Biochemist: The target is an HTH hxlR-type domain-containing protein from Verrucomicrobiota: MPAKKARFIPLSDRKAYHRFEDVIGCKWSTLVVAAVSQGVTRPGELERYIPGISTKVLNERLRKLVDFQVLSRTEQSGLPARVDYALTDNGTKLAALLEQVRLLNAQHPDPAS

The starting minibinder is: PPSFKEQLERLVRELEPFMRVIFAEKIERSGARLSPAEKEAVFLDEFRGAVRAAERRARYHPQ

The predicted pose of the binder on its target:
């Protein structure tokens, strides 16, 4: 049991709670956001566009990004049903942040340099 | 001139209003009953985690 966290919030006792830290800290989230910003909106396309990502990891990341309102998910009726993802206004802002972080690191190559 | 860490924190802080909206919704969905002080403490923990994650990605695991 995570004792220090549980002193303020019982979320760990109710349902899986996904932290915003996980969204920023996971390269797969970054790659999915970047791909959607380039117009790749369907799960099958995303899986092909992002080298090395598994179907399971992709679906987990898409669910988390929707839960954090970074992406919106629309389902269109049909046989089979079609699902499209798009950046929300917040998702566009996150994508810009991630790019700025990349540029900032390139200007300050520490400590690996 | 601001340090790397100060610049990084400033960038993440641009997301603070968005994070607060999402956090409030996640608390509501969870059913947890938190005082205003507890909500603020939990939010600050979320925010500090976001800054740490951005720092790790920027400094140790660049894209």

Structural biologist: All structures and binding changes here are computed predictions, not laboratory measurements.

Biochemist: In the binder's first helix, F18 rests against target F20 and N90. Is the F18I variant a stronger or weaker binder than the start?

Structural biologist: A weaker one, as predicted. I18 meets target K93 and L97 in a shifted pose. Contacts form elsewhere, but binder L8 loses target V101 and binder L15 loses target F20 and K93, which may outweigh the gains. The start remains the current lead.

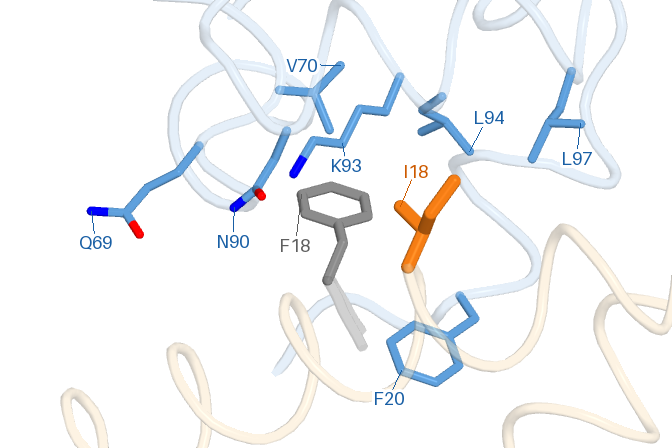
F18I near target F20, N90, K93 and L97, with the old side chain gray, the new one orange and target residues blue. In every panel, a dashed line is a polar contact in that particular model; the description keeps to bonds found in a majority of the models.

Biochemist: Binder S30, in helix 1, touches target L11. How do you rate S30A?

Structural biologist: Very harmful, most likely. The variant has no reliable modelled placement, so I can only infer that the serine hydroxyl matters.

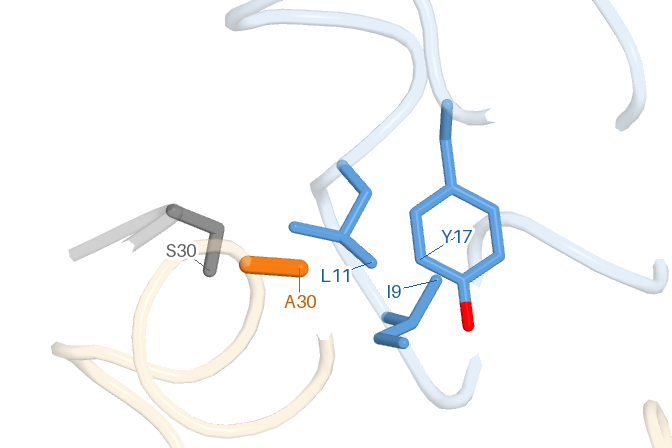
S30A laid onto the earlier pose, near target I9, L11 and Y17.

Biochemist: In helix 2, binder E46 hydrogen-bonds to target Y17 and lies against R19. What does E46A do to binding?

Structural biologist: Predicted binding weakens. The pose is uncertain, but alanine cannot make that hydrogen bond, a plausible cost.

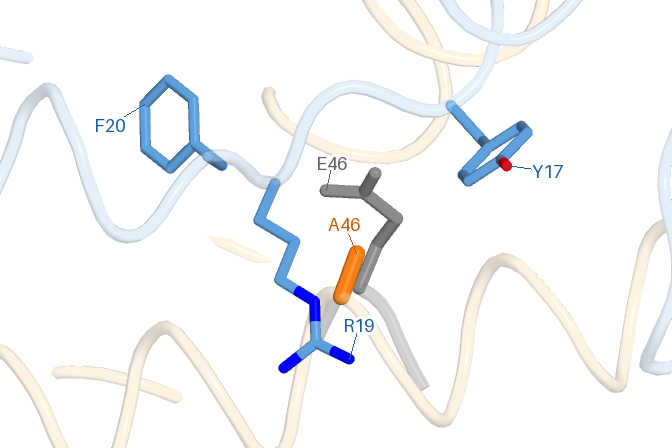
E46A beside target Y17, R19 and F20.

Biochemist: Back at binder F18, against target F20 and N90, does F18S give a stronger or weaker binder?

Structural biologist: A much weaker one is predicted, with no dependable pose. Small, polar serine probably leaves a hydrophobic patch uncovered.

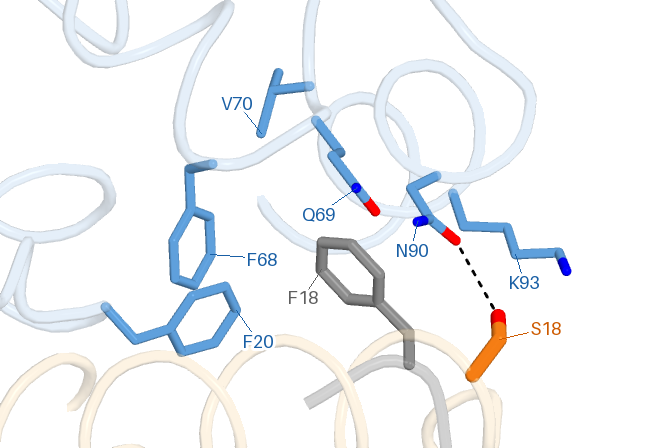
F18S among target F20, F68, N90 and K93.

Biochemist: Rate E46Y, which replaces the binder glutamate contacting target Y17 and R19.

Structural biologist: Harmful, by the prediction, and its contacts are unclear. Since alanine also loses ground, the negative charge near target R19 may be what counts.

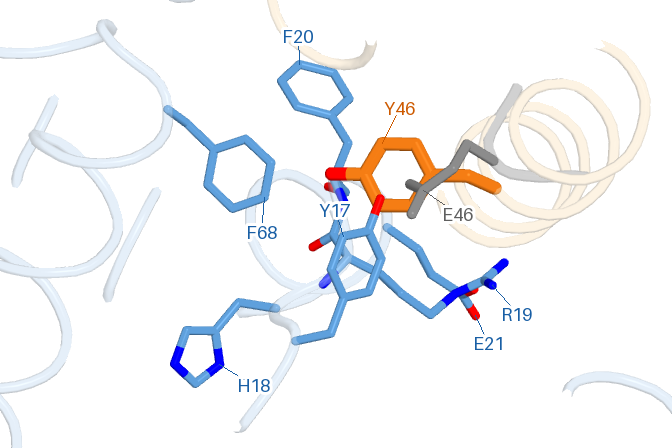
E46Y laid onto the earlier pose, near target Y17, R19 and F20.

Biochemist: Binder I22 in helix 1 touches target F68 and Q69, while binder D45 in helix 2 makes a salt bridge and a backbone hydrogen bond with target R19. What follows from I22L+D45E?

Structural biologist: Computed binding becomes much weaker, and no clear arrangement emerges. Altered branching or a longer acid could spoil a close fit, but neither substitution is tested alone.

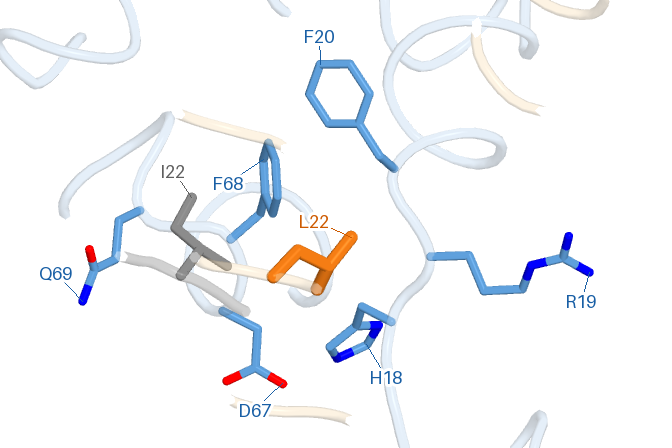
I22L near target F20, D67, F68 and Q69.

Biochemist: Binder A32, in the loop, grazes target P10 and L11, and binder G49, in helix 2, grazes target R19 and E21. Is A32D+G49H stronger or weaker?

Structural biologist: Weaker, as modelled. Charge beside a leucine or bulk replacing glycine might be responsible, though there is no trustworthy pose to check.

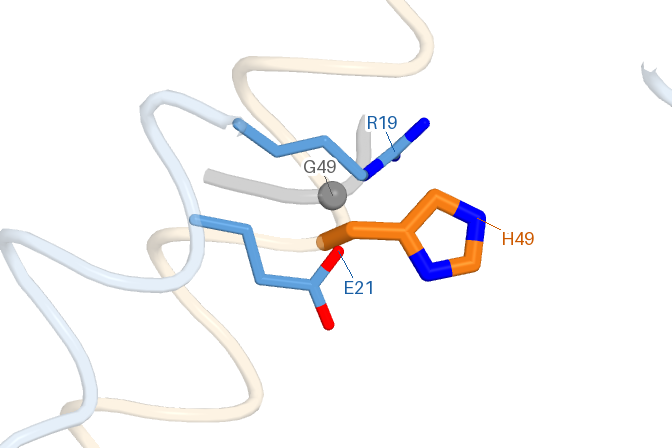
G49H laid onto the earlier pose, beside target R19 and E21.

Biochemist: Binder M19 in helix 1 contacts target F20, and binder R56 in helix 2 forms a salt bridge with target E21. Your rating of M19V+R56K?

Structural biologist: Expected to be harmful. The placement is unresolved, but both side chains get shorter, so either might fall short of its partner.

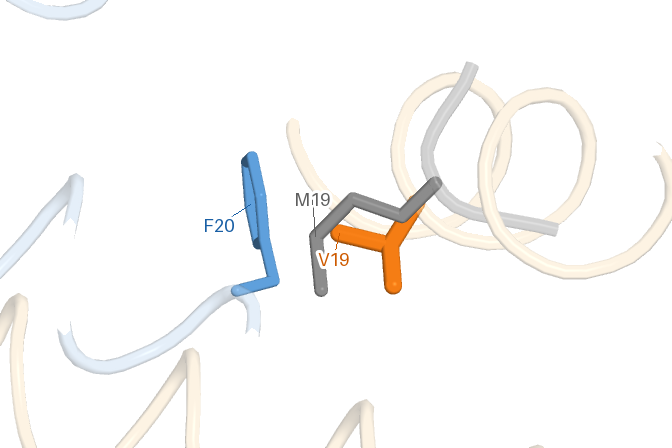
M19V beside target F20.

Biochemist: In helix 1, binder L8 meets target V101, and binder F18 meets target F20 and N90. What consequence does L8F+F18P have?

Structural biologist: Modelled binding weakens, without a settled pose. Proline probably disturbs the helix, although the larger residue at position 8 could contribute.

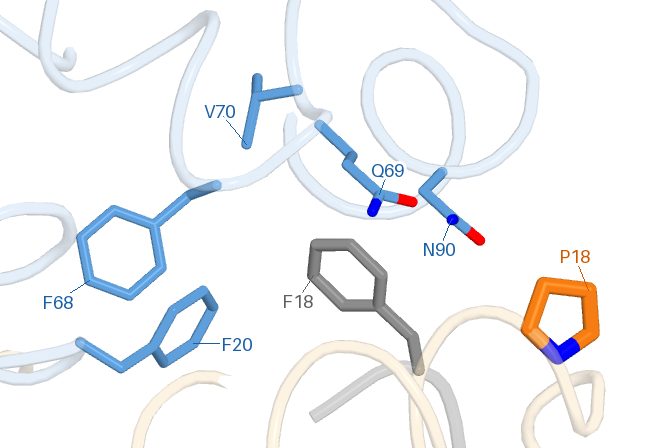
F18P laid onto the earlier pose, near target F20, F68 and N90.

Biochemist: Binder V42 in helix 2 touches target I9, while binder Y60 in the tail has no lasting partner. Is V42Y+Y60F stronger or weaker?

Structural biologist: Far weaker in the prediction. Tyrosine may crowd target I9, but the geometry is uncertain and the two effects cannot be separated. The start is still the current lead.

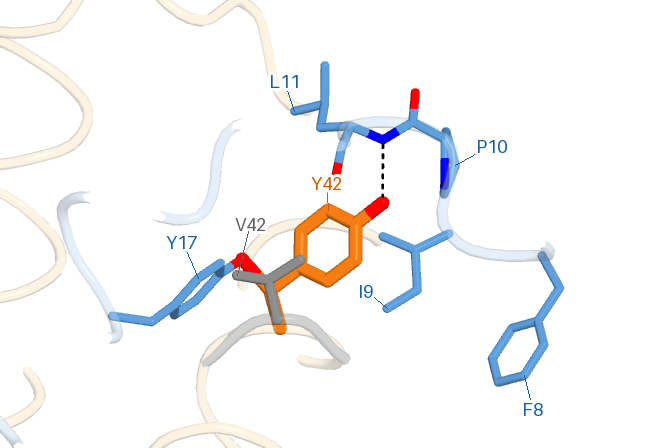
V42Y near target F8, I9, L11 and Y17.

Biochemist: Binder L8 sits against target V101, and binder A54, in helix 2, only brushes target I24 and V101. Rate L8V+A54L.

Structural biologist: Highly beneficial, by the prediction. L54 now covers target V101, while V8 just skims target L104. The pose shifts: binder F23 gains target F20 and F68, and binder F18 gains target L94, though binder L15 loses target F20, K93 and L94. Moving hydrophobic bulk between the helices may seat the binder better, but the credit belongs to the pair. Both enter the current lead.

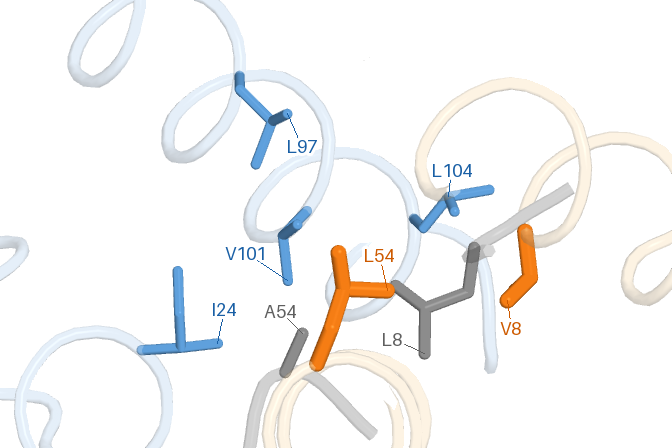
L8V+A54L with target I24, L97, V101 and L104.

Biochemist: On that new lead, binder H61 in the tail scarcely reaches target N105. What does H61Y do?

Structural biologist: Predicted binding becomes much weaker. Y61 makes the same marginal contact, so nothing local explains it. The pose shifts and binder F23 leaves target F20 and F68, which may be the cost.

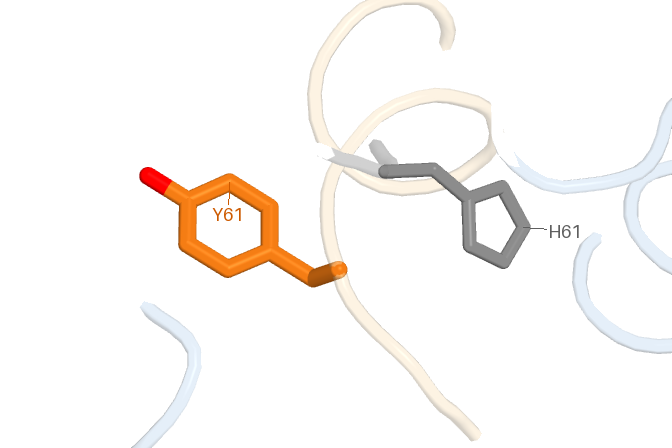
H61Y, with the old binder laid onto the new pose.

Biochemist: Binder A32, in the loop, has no consistent target contact in the current lead. Is A32W stronger or weaker?

Structural biologist: Much weaker, as computed. Tryptophan reaches target I9, L11 and R14, but binder F18 loses target L94, and binder F23 again loses target F20 and F68. Peripheral contact seems a poor trade for central packing.

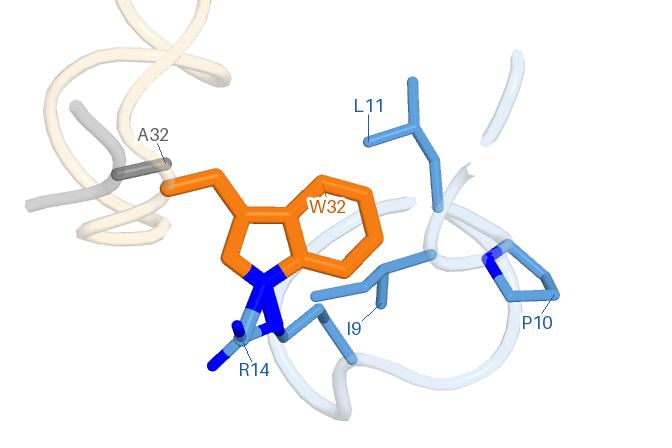
A32W near target I9, L11 and R14, with the old binder laid onto the new pose.

Biochemist: In the current lead, binder F18 contacts target F20, N90, K93 and L94. How do you rate F18I in this round?

Structural biologist: Beneficial, according to the prediction. I18 keeps target K93 and L94, while binder L15, V21 and I22 gain target I24, N90 and F20, respectively. The smaller side chain may let its neighbours settle closer. The same substitution hurts the starting design, so its value apparently depends on L8V+A54L. It joins them in the current lead.

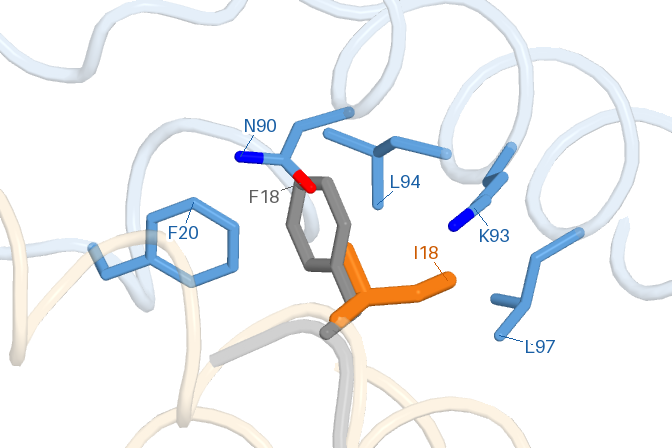
F18I among target F20, N90, K93, L94 and L97.

Biochemist: Binder E25 in helix 1 touches target Q69, and binder A53 in helix 2 nestles against target E21 and I24. What is the consequence of E25K+A53G?

Structural biologist: Expected binding drops sharply. K25 still touches target Q69, but G53 has no stable contact, and in the shifted pose binder E46 loses a salt bridge to target R19. Glycine may remove packing and loosen the helix, though the charge reversal could also matter.

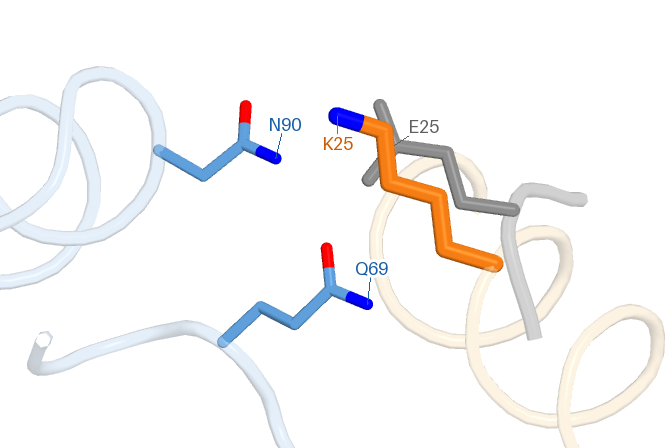
E25K near target Q69 and N90.

Biochemist: Binder L15, in helix 1, lies against target I24 and L97. Is L15Q stronger or weaker than the current lead?

Structural biologist: Far weaker, as modelled. Q15 retains target L97 but loses I24, and the binder moves, taking its I22 off target F20. A polar amide probably suits this hydrophobic surface poorly.

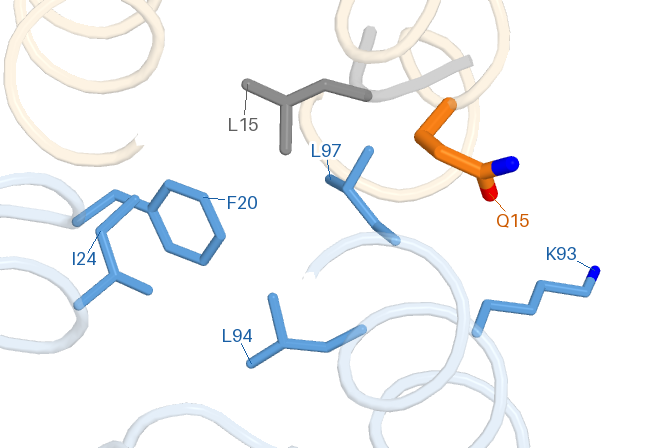
L15Q among target F20, I24, L94 and L97.

Biochemist: Binder L15 contacts target I24 and L97, and binder I18 contacts target K93 and L94. Rate L15E+I18N.

Structural biologist: Very harmful, the prediction says. Both residues move to another patch: E15 forms a salt bridge with target R42 and touches P80, while N18 touches target R42 and hydrogen-bonds to the backbone of target G44. Making both positions polar probably removes their hold on the hydrophobic site.

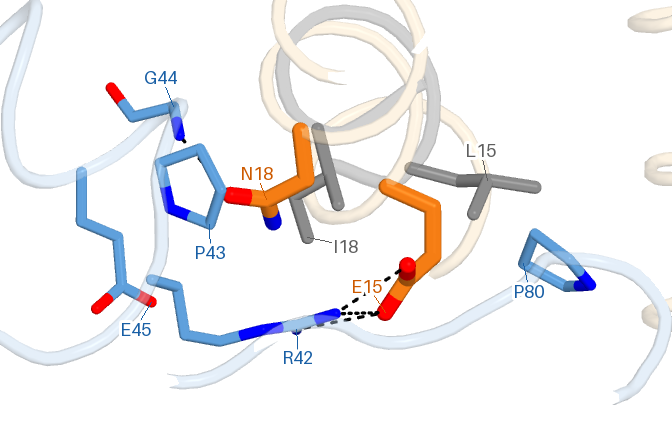
L15E+I18N near target R42, G44 and P80, with the old binder laid onto the new pose.

Biochemist: Which design ranks best overall?

Structural biologist: The one carrying L8V+F18I+A54L, predicted to bind far better than the start: PPSFKEQVERLVRELEPIMRVIFAEKIERSGARLSPAEKEAVFLDEFRGAVRALERRARYHPQ

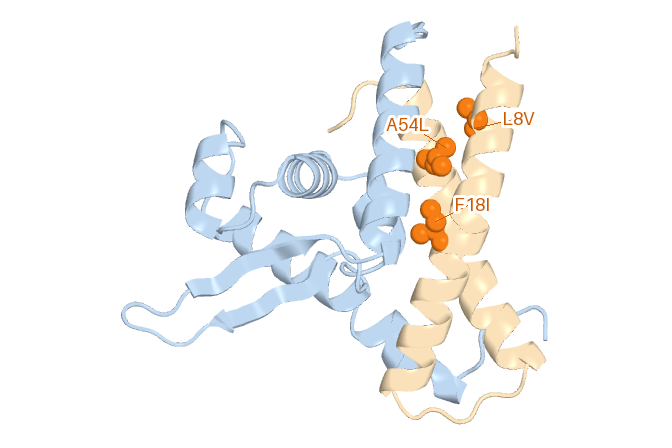
The final complex, with the target pale blue, the binder pale orange and the L8V, F18I and A54L side chains as orange spheres.

Biochemist: What does this target want from a binder?

Structural biologist: The predictions favor a hydrophobic centre. In the binder's first helix, L15 covers target I24 and L97, I18 meets target K93 and L94, and M19, I22 and F23 gather around target F20. In its second helix, small A53 fits against target E21 and I24, and L54, introduced together with V8, covers target V101. Whether isoleucine or phenylalanine is preferred at binder position 18 depends on that pair.

Around the centre, they favor complementary polar groups: binder D45 and E46 pair with target R19, binder K26 pairs with target D67, and binder R10, R29 and R57 hydrogen-bond to target Q100, Q69 and T30, respectively. Of these, only E46 is tested alone.

They disfavor polar residues at binder positions 15 and 18, losing the acid at 46, alanine at 30, and large aromatics at the peripheral positions 32 and 61, where the predicted penalty comes with lost packing in the centre.